Scientist: The target is a TetR family transcriptional regulator from Haematobacter.

Its sequence: MPNDDPQRPATRGPSLAKTQRTQTAILDAAMAEFLEHGVSGARMDRIAHRAGMAKGTPYRYYPTKEALFEGVVERAMDERNALRDTPVFLPEETLGQHFRRVMLPVAEQLEASGRASLARLVLAEGGASRFLAETYFRRIYEPTNTYISTAIRMGIARGEACDPRLADNPQLLVASLWVAMIEGGVLNPGEGISAARLLELQISFFFP

The starting minibinder: MSDSDEDEELERKIMISELIEEFEDAKREYKEEKREADGSEDSFERLFRAWVKLLFRAVRLIPAILRVYARQRR

Co-folded model of the target and the binder:
């Protein structure tokens, strides 16, 4: 039975919550389609079908599959710890404490956030899709490395004892995440190494 | 320290030095390809290959470094 009570409080048009639920459903379906067929092979009509929607519905939110892929990337980067802003230290926070605070939550959510899926997709398809690779580099790879380098340089400038070569090699700090994503998602499905545990070990050695 | 322990330590140092050198070479190649990128498909393909190489060199190096650090902390 529909609830068409005319006495309920006025709401202007479709709610933001309903729009967000529709967008979430489209983004979930899009990720599944991208993982199965790549960005080049993905089809908007299959995305609509996966989402349980009419063929035209995703176009109302995302005019192209490229726009939809940008939406998937943005959602994955919309985690609380974005690693793309200027680093901000808490009072008396050391480098090790800082990286535990900002990186371990990301490492624990790699699969659930979609970051691991995006990383594997770029590795598999980035050589054949300039759009995919450049979007990943611009939105994820470069900001993350810049964040790490900047944070380390800030800690050294504040007088922390840290090997200054680590600031020039931010790739080393994220490599533990890649080890876990490659071992568990590619080489040994179902036997994944804990990314958070490996990263914690690495932080303890680099920033004692 | 026995001769066997000294030989194992030297072999370990050589292996880690080779991995570091390979990582540094990959990093230089990546930076050069990024600097020389001109928007062409050929330059993009070289840049992407250099990036994949750099990624895998870092993946190889980290377990070796962590293994050394764990022993030295004892």
């Amino acid at each position: 039975m529909p609830n068409d009570d005319p006495q309920r409080p006025a709401t202007r048009g479709p709610s933001l919550a309903k729009t967000q639920r529709t967008q979430t459903a489209i983004l979930d379906a899009a990720m599944a389609e991208f993982l199965e067929h790549g960005v080049s092979g993905a089809r908007m009509d299959r995305i609509a079908h996966r989402a349980g929607m009419a063929k035209g519905t995703p176009y109302r939110y995302y005019p192209t599959k490229e726009a939809l892929f940008e939406g998937v990337v943005e959602r994955a980067m919309d985690e609380r710890n974005a690693l793309r802003d200027t680093p901000v230290f808490l009072p008396e926070e050391t480098l090790g404490q800082h990286f535990r605070r900002v990186m371990l939550p990301v490492a624990e959510q790699l699969e659930a956030s979609g970051r691991a899926s995006l990383a594997r997709l770029v590795l598999a398809e980035g050589g054949a899709s300039r759009f995919l690779a450049e979007t990943y580099f611009r939105r994820i790879y470069e900001p993350t490395n810049t964040y790490i380098s900047t944070a380390i340089r800030m800690g050294i400038a504040r007088g922390e004892a840290c090997d200054p070569r680590l600031a020039d090699n931010p790739q080393l700090l994220v490599a533990s995440l890649w080890v876990a994503m490659i071992e568990g998602g590619v080489l040994n499905p179902g036997e994944g190494i804990s990314a958070a545990r490996l990263l914690e070990l690495q932080i303890s050695f680099f920033f004692p | 320290m026995s001769d066997s322990d000294e030989d194992e330590e030297l072999e370990r140092k050589i292996m880690i030095s080779e991995l570091i050198e390979e990582f540094e070479d990959a990093k230089r190649e990546y930076k050069e390809e990024k600097r020389e990128a001109d928007g062409s498909e050929d330059s993009f393909e070289r840049l992407f290959r250099a990036w994949v190489k750099l990624l895998f060199r870092a993946v190889r190096l980290i377990p070796a470094i962590l293994r050394v650090y764990a022993r030295q902390r004892r």

Colleague: Every structure and every effect on binding here is a computational prediction rather than a measurement.

Scientist: Are the binder substitutions E24R, E41V and A70Y bad news for predicted binding?

Colleague: Yes, very bad. In the starting design, E41 forms a salt bridge with target R130, which valine cannot make. A70 rests against target F205, where tyrosine may be too bulky, while E24 has no consistent contact. The candidate cannot be placed reliably, so we keep our template, the best design so far.

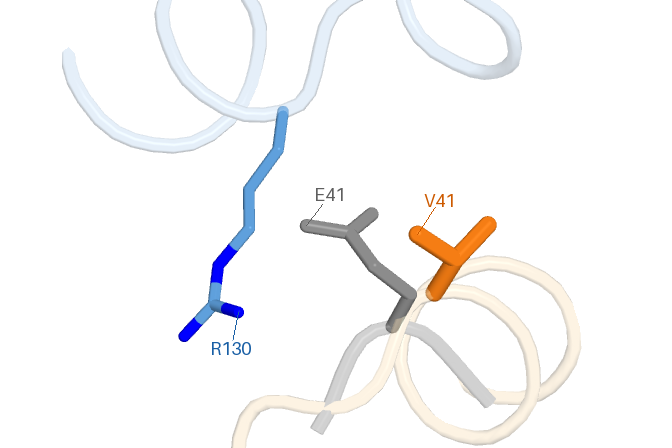
Binder E41V beside target R130, with the old side chain gray, the new one orange and target residues blue. Only one of the repeated predictions is pictured each time, with dashes for its possible hydrogen bonds; the description keeps to bonds found in a majority of the models.

Scientist: Is a candidate with F48Q, F56H and L66N predicted to improve on the template?

Colleague: No, it is a large step backward, with no dependable binding arrangement. On the binder's second helix, F48 covers target V122, G126, G127, A133 and F137; F56 meets target L123 and I182; and L66 meets target Q202 and F205. Polar replacements probably suit these largely greasy surfaces poorly.

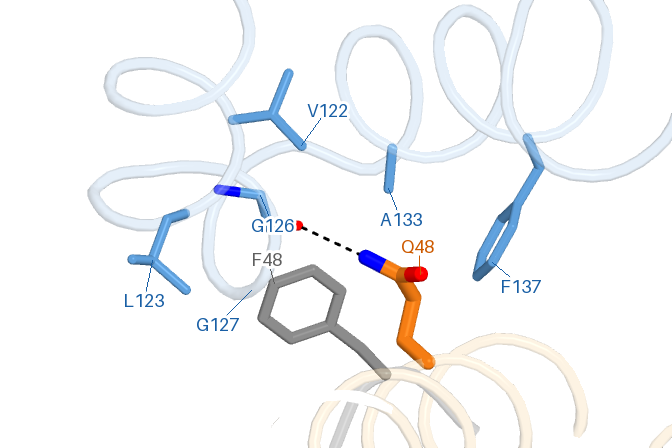
F48Q with target V122, G126, G127, A133 and F137.

Scientist: Are F44M, F48Y and Y69W predicted to strengthen or weaken binding?

Colleague: To weaken it greatly, leaving the placement uncertain. The template's F44 lies against target R130 and A133, and its Y69 against target F205 and F206. Tyrosine's extra hydroxyl might crowd the site around binder position 48, but either other substitution could be responsible.

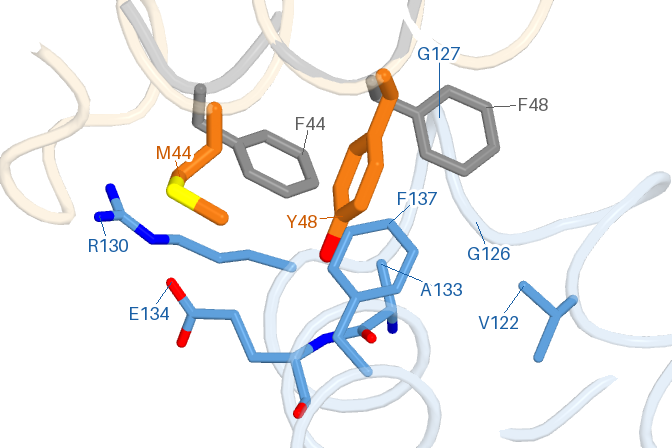
F48Y and F44M overlaid on the template's pose, near target G126, R130, A133 and F137.

Scientist: Where do F23Y, W51F and L55I stand against the template?

Colleague: Ahead in the predictions, so this candidate becomes the template. On the first helix, Y23 keeps target N169 and L172 and adds Q171. On the second, F51 gives up target V122 but retains F137, Y141 and W178, and I55 still meets target W178. The smaller ring may sit more comfortably among those aromatics, though no substitution is isolated.

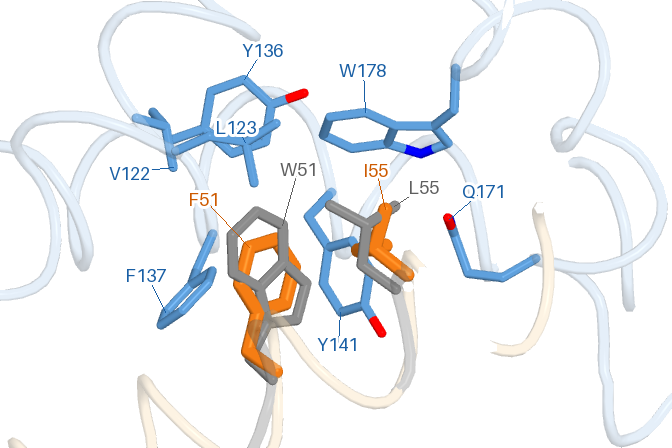
W51F and L55I among target V122, F137, Y141 and W178.

Scientist: Would R12E, S17M and F48M be bad news?

Colleague: Yes, predicted binding falls sharply. Binder positions 12 and 17, on the first helix, have no consistent contact before or after. M48 stays against target G126, G127 and A133, trading V122 for F137. I suspect a flat ring covers those glycines better than a flexible chain, although the charge reversal could also matter.

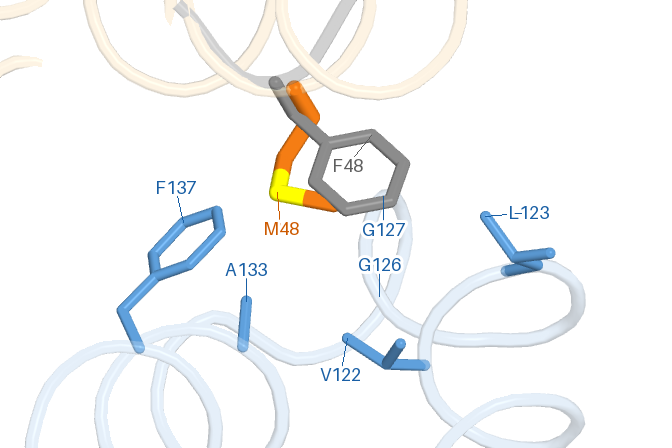
F48M with target V122, G126, G127, A133 and F137.

Scientist: Do R12Q, Y23I and L54V make a predicted improvement?

Colleague: No, a major setback. Q12 gains target F205, I23 keeps the tyrosine's partners, and binder position 54 shifts from grazing target Y141 to resting on Q171. Binder Y69 loses target F205, but new contacts appear elsewhere, so the contacts don't explain the drop.

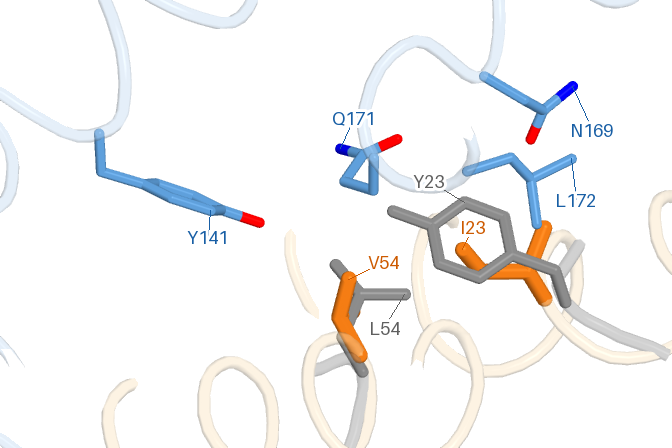
Y23I and L54V near target Y141, N169, Q171 and L172.

Scientist: Should F44Y, F51A and I65V strengthen or weaken binding?

Colleague: They are predicted to weaken it severely. A51 keeps target F137 but loses Y141 and W178, probably leaving a hollow. Y44 trades target G127 and A133 for E134, and V65 moves from target F205 to F206. The backbone of binder S40 also loses its hydrogen bond to target R130.

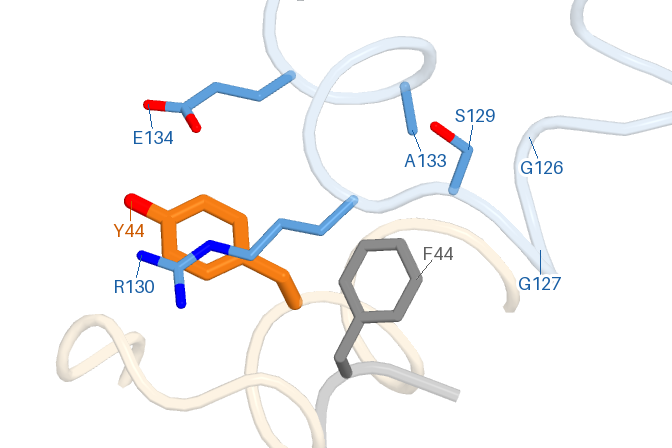
F44Y near target G127, R130, A133 and E134.

Scientist: How do E24Y, S40F and V59M compare with the template?

Colleague: They are predicted far behind. Y24 gains a hydrogen bond to target N169, and M59 adds target I182 to W178 and V179. However, F40, in the loop between the binder's helices, loses serine's backbone hydrogen bond to target R130. A disturbed loop may outweigh those gains.

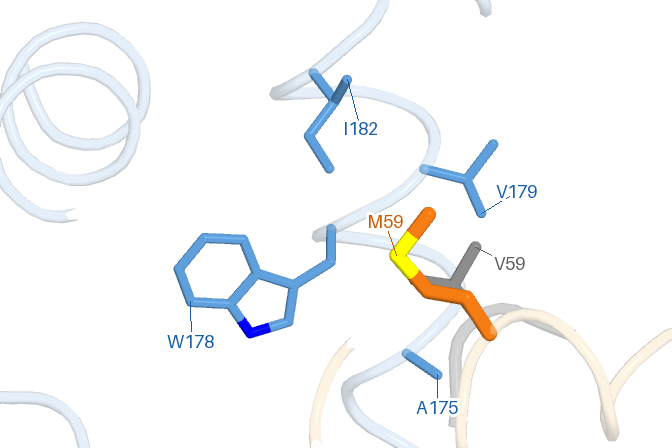
V59M with target W178, V179 and I182.

Scientist: Is it bad news to make F51L, A58G and Y69N?

Colleague: Yes, the prediction is much poorer, with no trustworthy placement. Leucine removes the ring facing target F137, Y141 and W178, and asparagine removes the one against target L201 and F205. A58 only brushes target Q171, L172 and A175, but glycine could loosen the second helix.

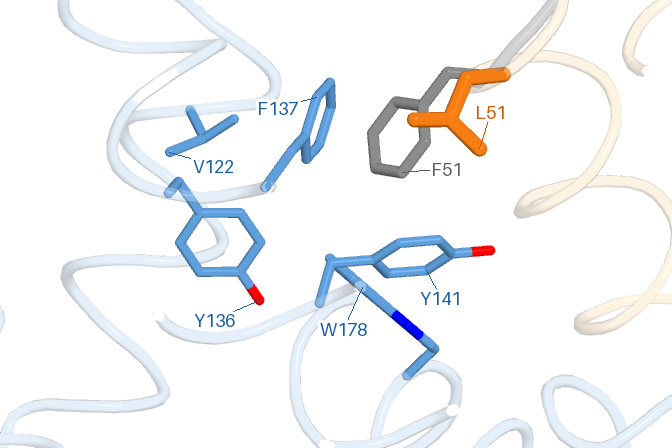
F51L with target F137, Y141 and W178.

Scientist: Is the candidate with G39Q, E41W and F48L expected to be an improvement?

Colleague: No, it is predicted far worse and finds no convincing position. The template's G39 backbone hydrogen-bonds to target R130, which E41 now just skims. Replacing glycine may strain that loop, and leucine lacks F48's flat face over target G126 and G127.

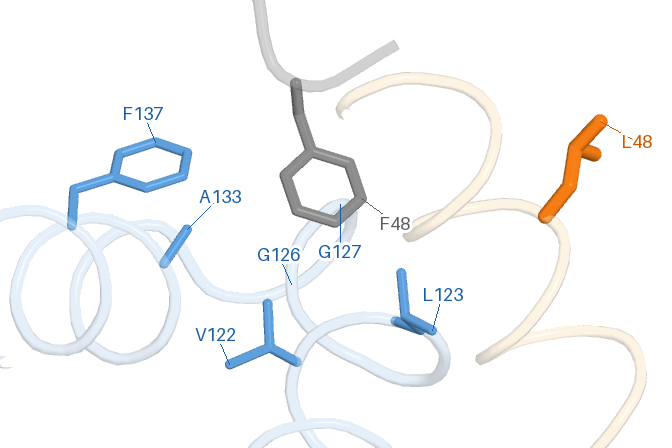
F48L overlaid on the template's pose, near target V122, G126, G127 and A133.

Scientist: Which way do F48W, F51Y and I62K move predicted binding?

Colleague: Steeply down, with no reliable complex to inspect. Both aromatic side chains grow, perhaps overfilling the sites by target G126 and F137. Lysine also introduces a charge where binder I62 rests on target A175, a nonpolar partner.

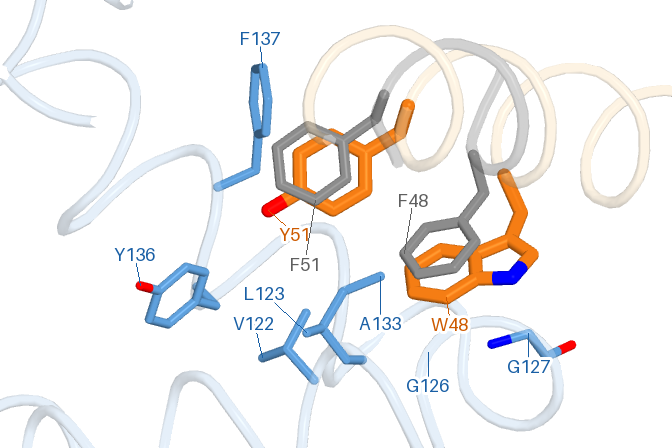
F48W and F51Y near target V122, G126, G127 and F137.

Scientist: Where would L47Y, A58D and V59M put us?

Colleague: Ahead in predicted binding, and they all enter the template. Y47 reaches target F137, where leucine had no consistent contact. D58 settles against target A175, and M59 again extends to target I182. Binder E21 gains a salt bridge with target R165, while binder Y69 loses target F205. Fuller packing probably helps, but V59M also appeared in a much poorer candidate, so it guarantees nothing.

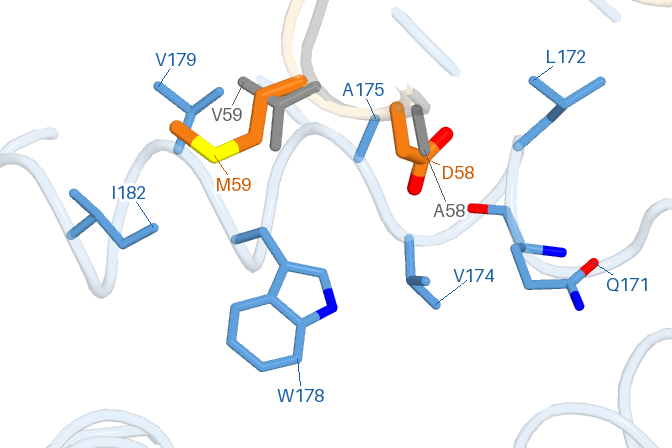
V59M and A58D with target A175, W178, V179 and I182.

Scientist: Are K34I, I62V and Y69H bad news?

Colleague: Yes, the predicted loss is large. I34, on the first helix, loses lysine's salt bridge with target E142. H69 keeps its hold on target L201 but loses tyrosine's hydrogen bond to the backbone of target F205. V62 still touches target A175, S176 and V179, so the missing polar links are the more visible suspects.

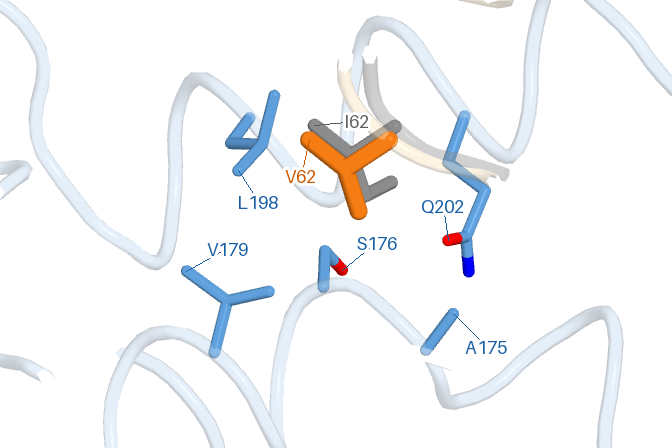
I62V with target A175, S176 and V179.

Scientist: Do E45K, P63K and A70V improve on the template?

Colleague: Yes, a predicted improvement, and we carry them forward. Binder positions 63 and 70 had no consistent contact. Now K63 lies along target V179 and forms a salt bridge with target E183, while V70 meets target L201. Removing proline may also steady the second helix. K45 only skims target G127, as glutamate did.

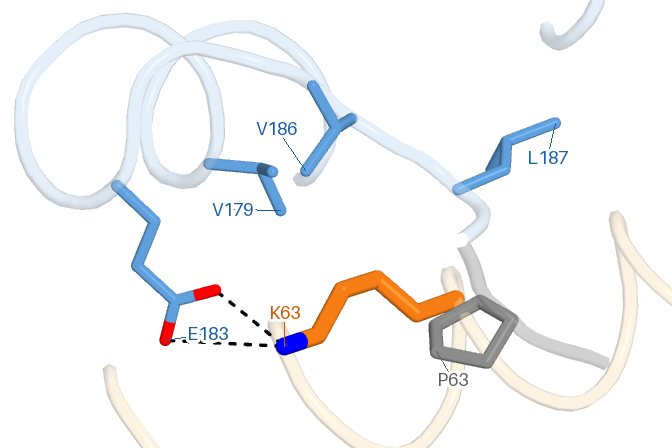
P63K with target V179 and E183.

Scientist: Would Y23F, I65V and L66M strengthen or weaken binding?

Colleague: Neither; predicted binding stays about the same, and so does the template. F23 keeps target N169 and L172 and adds Q171, V65 keeps target F205, and M66 adds target L187 to leucine's partners. Binder Y69 loses its contacts with target S204. These conservative swaps seem tolerated together.

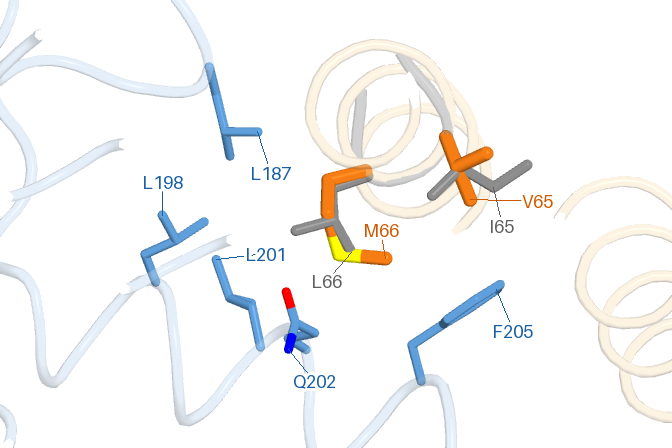
L66M and I65V near target L187, L201, Q202 and F205.

Scientist: Where does a candidate with F44Y, V52I and F56I stand?

Colleague: Behind the template in the predictions. Y44 gains a hydrogen bond to the backbone of target G126 while losing G127, and I52 meets target L123 more fully. But I56 loses phenylalanine's packing on target L123 and I182, perhaps for lack of reach. Binder R12 also loses its hydrogen bonds to the backbone of target F205 and F206.

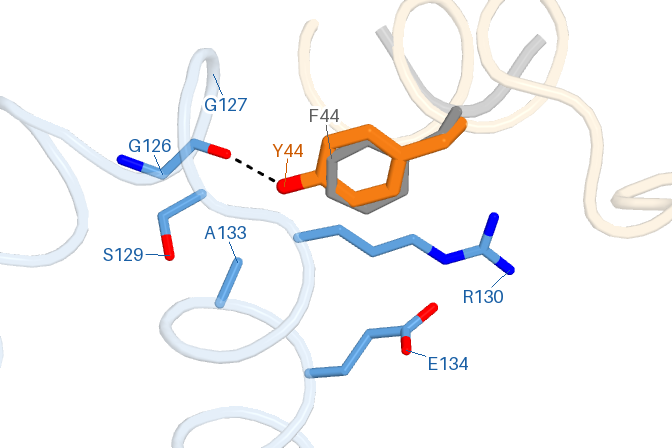
F44Y near target G126, G127, R130 and A133.

Scientist: Which design comes out best overall?

Colleague: The one carrying F23Y, E45K, L47Y, W51F, L55I, A58D, V59M, P63K and A70V. It is predicted to bind far better than the start, with a confidently modelled interface.

Its sequence: MSDSDEDEELERKIMISELIEEYEDAKREYKEEKREADGSEDSFKRYFRAFVKLIFRDMRLIKAILRVYVRQRR

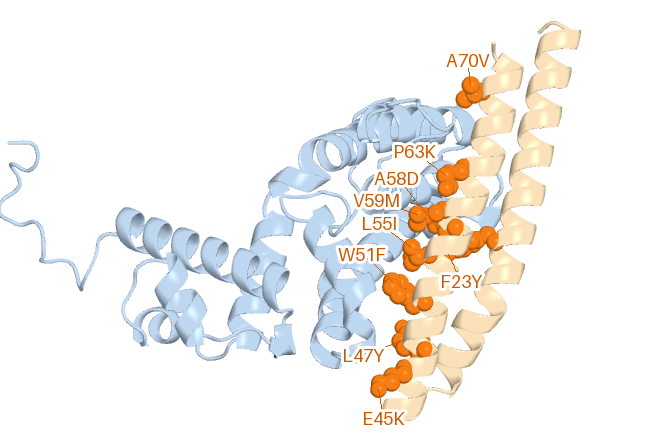
The final complex, with the target pale blue, the binder pale orange and side chains that differ from the start as orange spheres.

Scientist: What does this target want from a binder?

Colleague: The predictions favor a mostly hydrophobic face along the second helix. Binder F44 and F48 cover the region around target G127 and A133, Y47 and F51 meet target F137, and F56 spans target L123 and I182. Aliphatic side chains at binder positions 55, 59, 62, 65, 66 and 70, together with Y69, follow the target's surface from W178 and V179 to L201 and F205. The first helix adds an aromatic ring at position 23 against target L172.

Around that core, they favor complementary charges: binder E21 with target R165, binder K34 with target E142, and binder K63 with target E183. The best design also keeps hydrogen bonds from binder R12 to the target's backbone and from the binder's G39 backbone to target R130.

They argue against replacing F48, shrinking F51 to an aliphatic residue, putting bulk in the loop, or making binder positions 56, 62 and 66 polar. Every candidate that alters binder F44 or Y69 also fares worse. Since the substitutions all come in groups, these preferences remain inferences, and extra contacts alone don't ensure better predicted binding.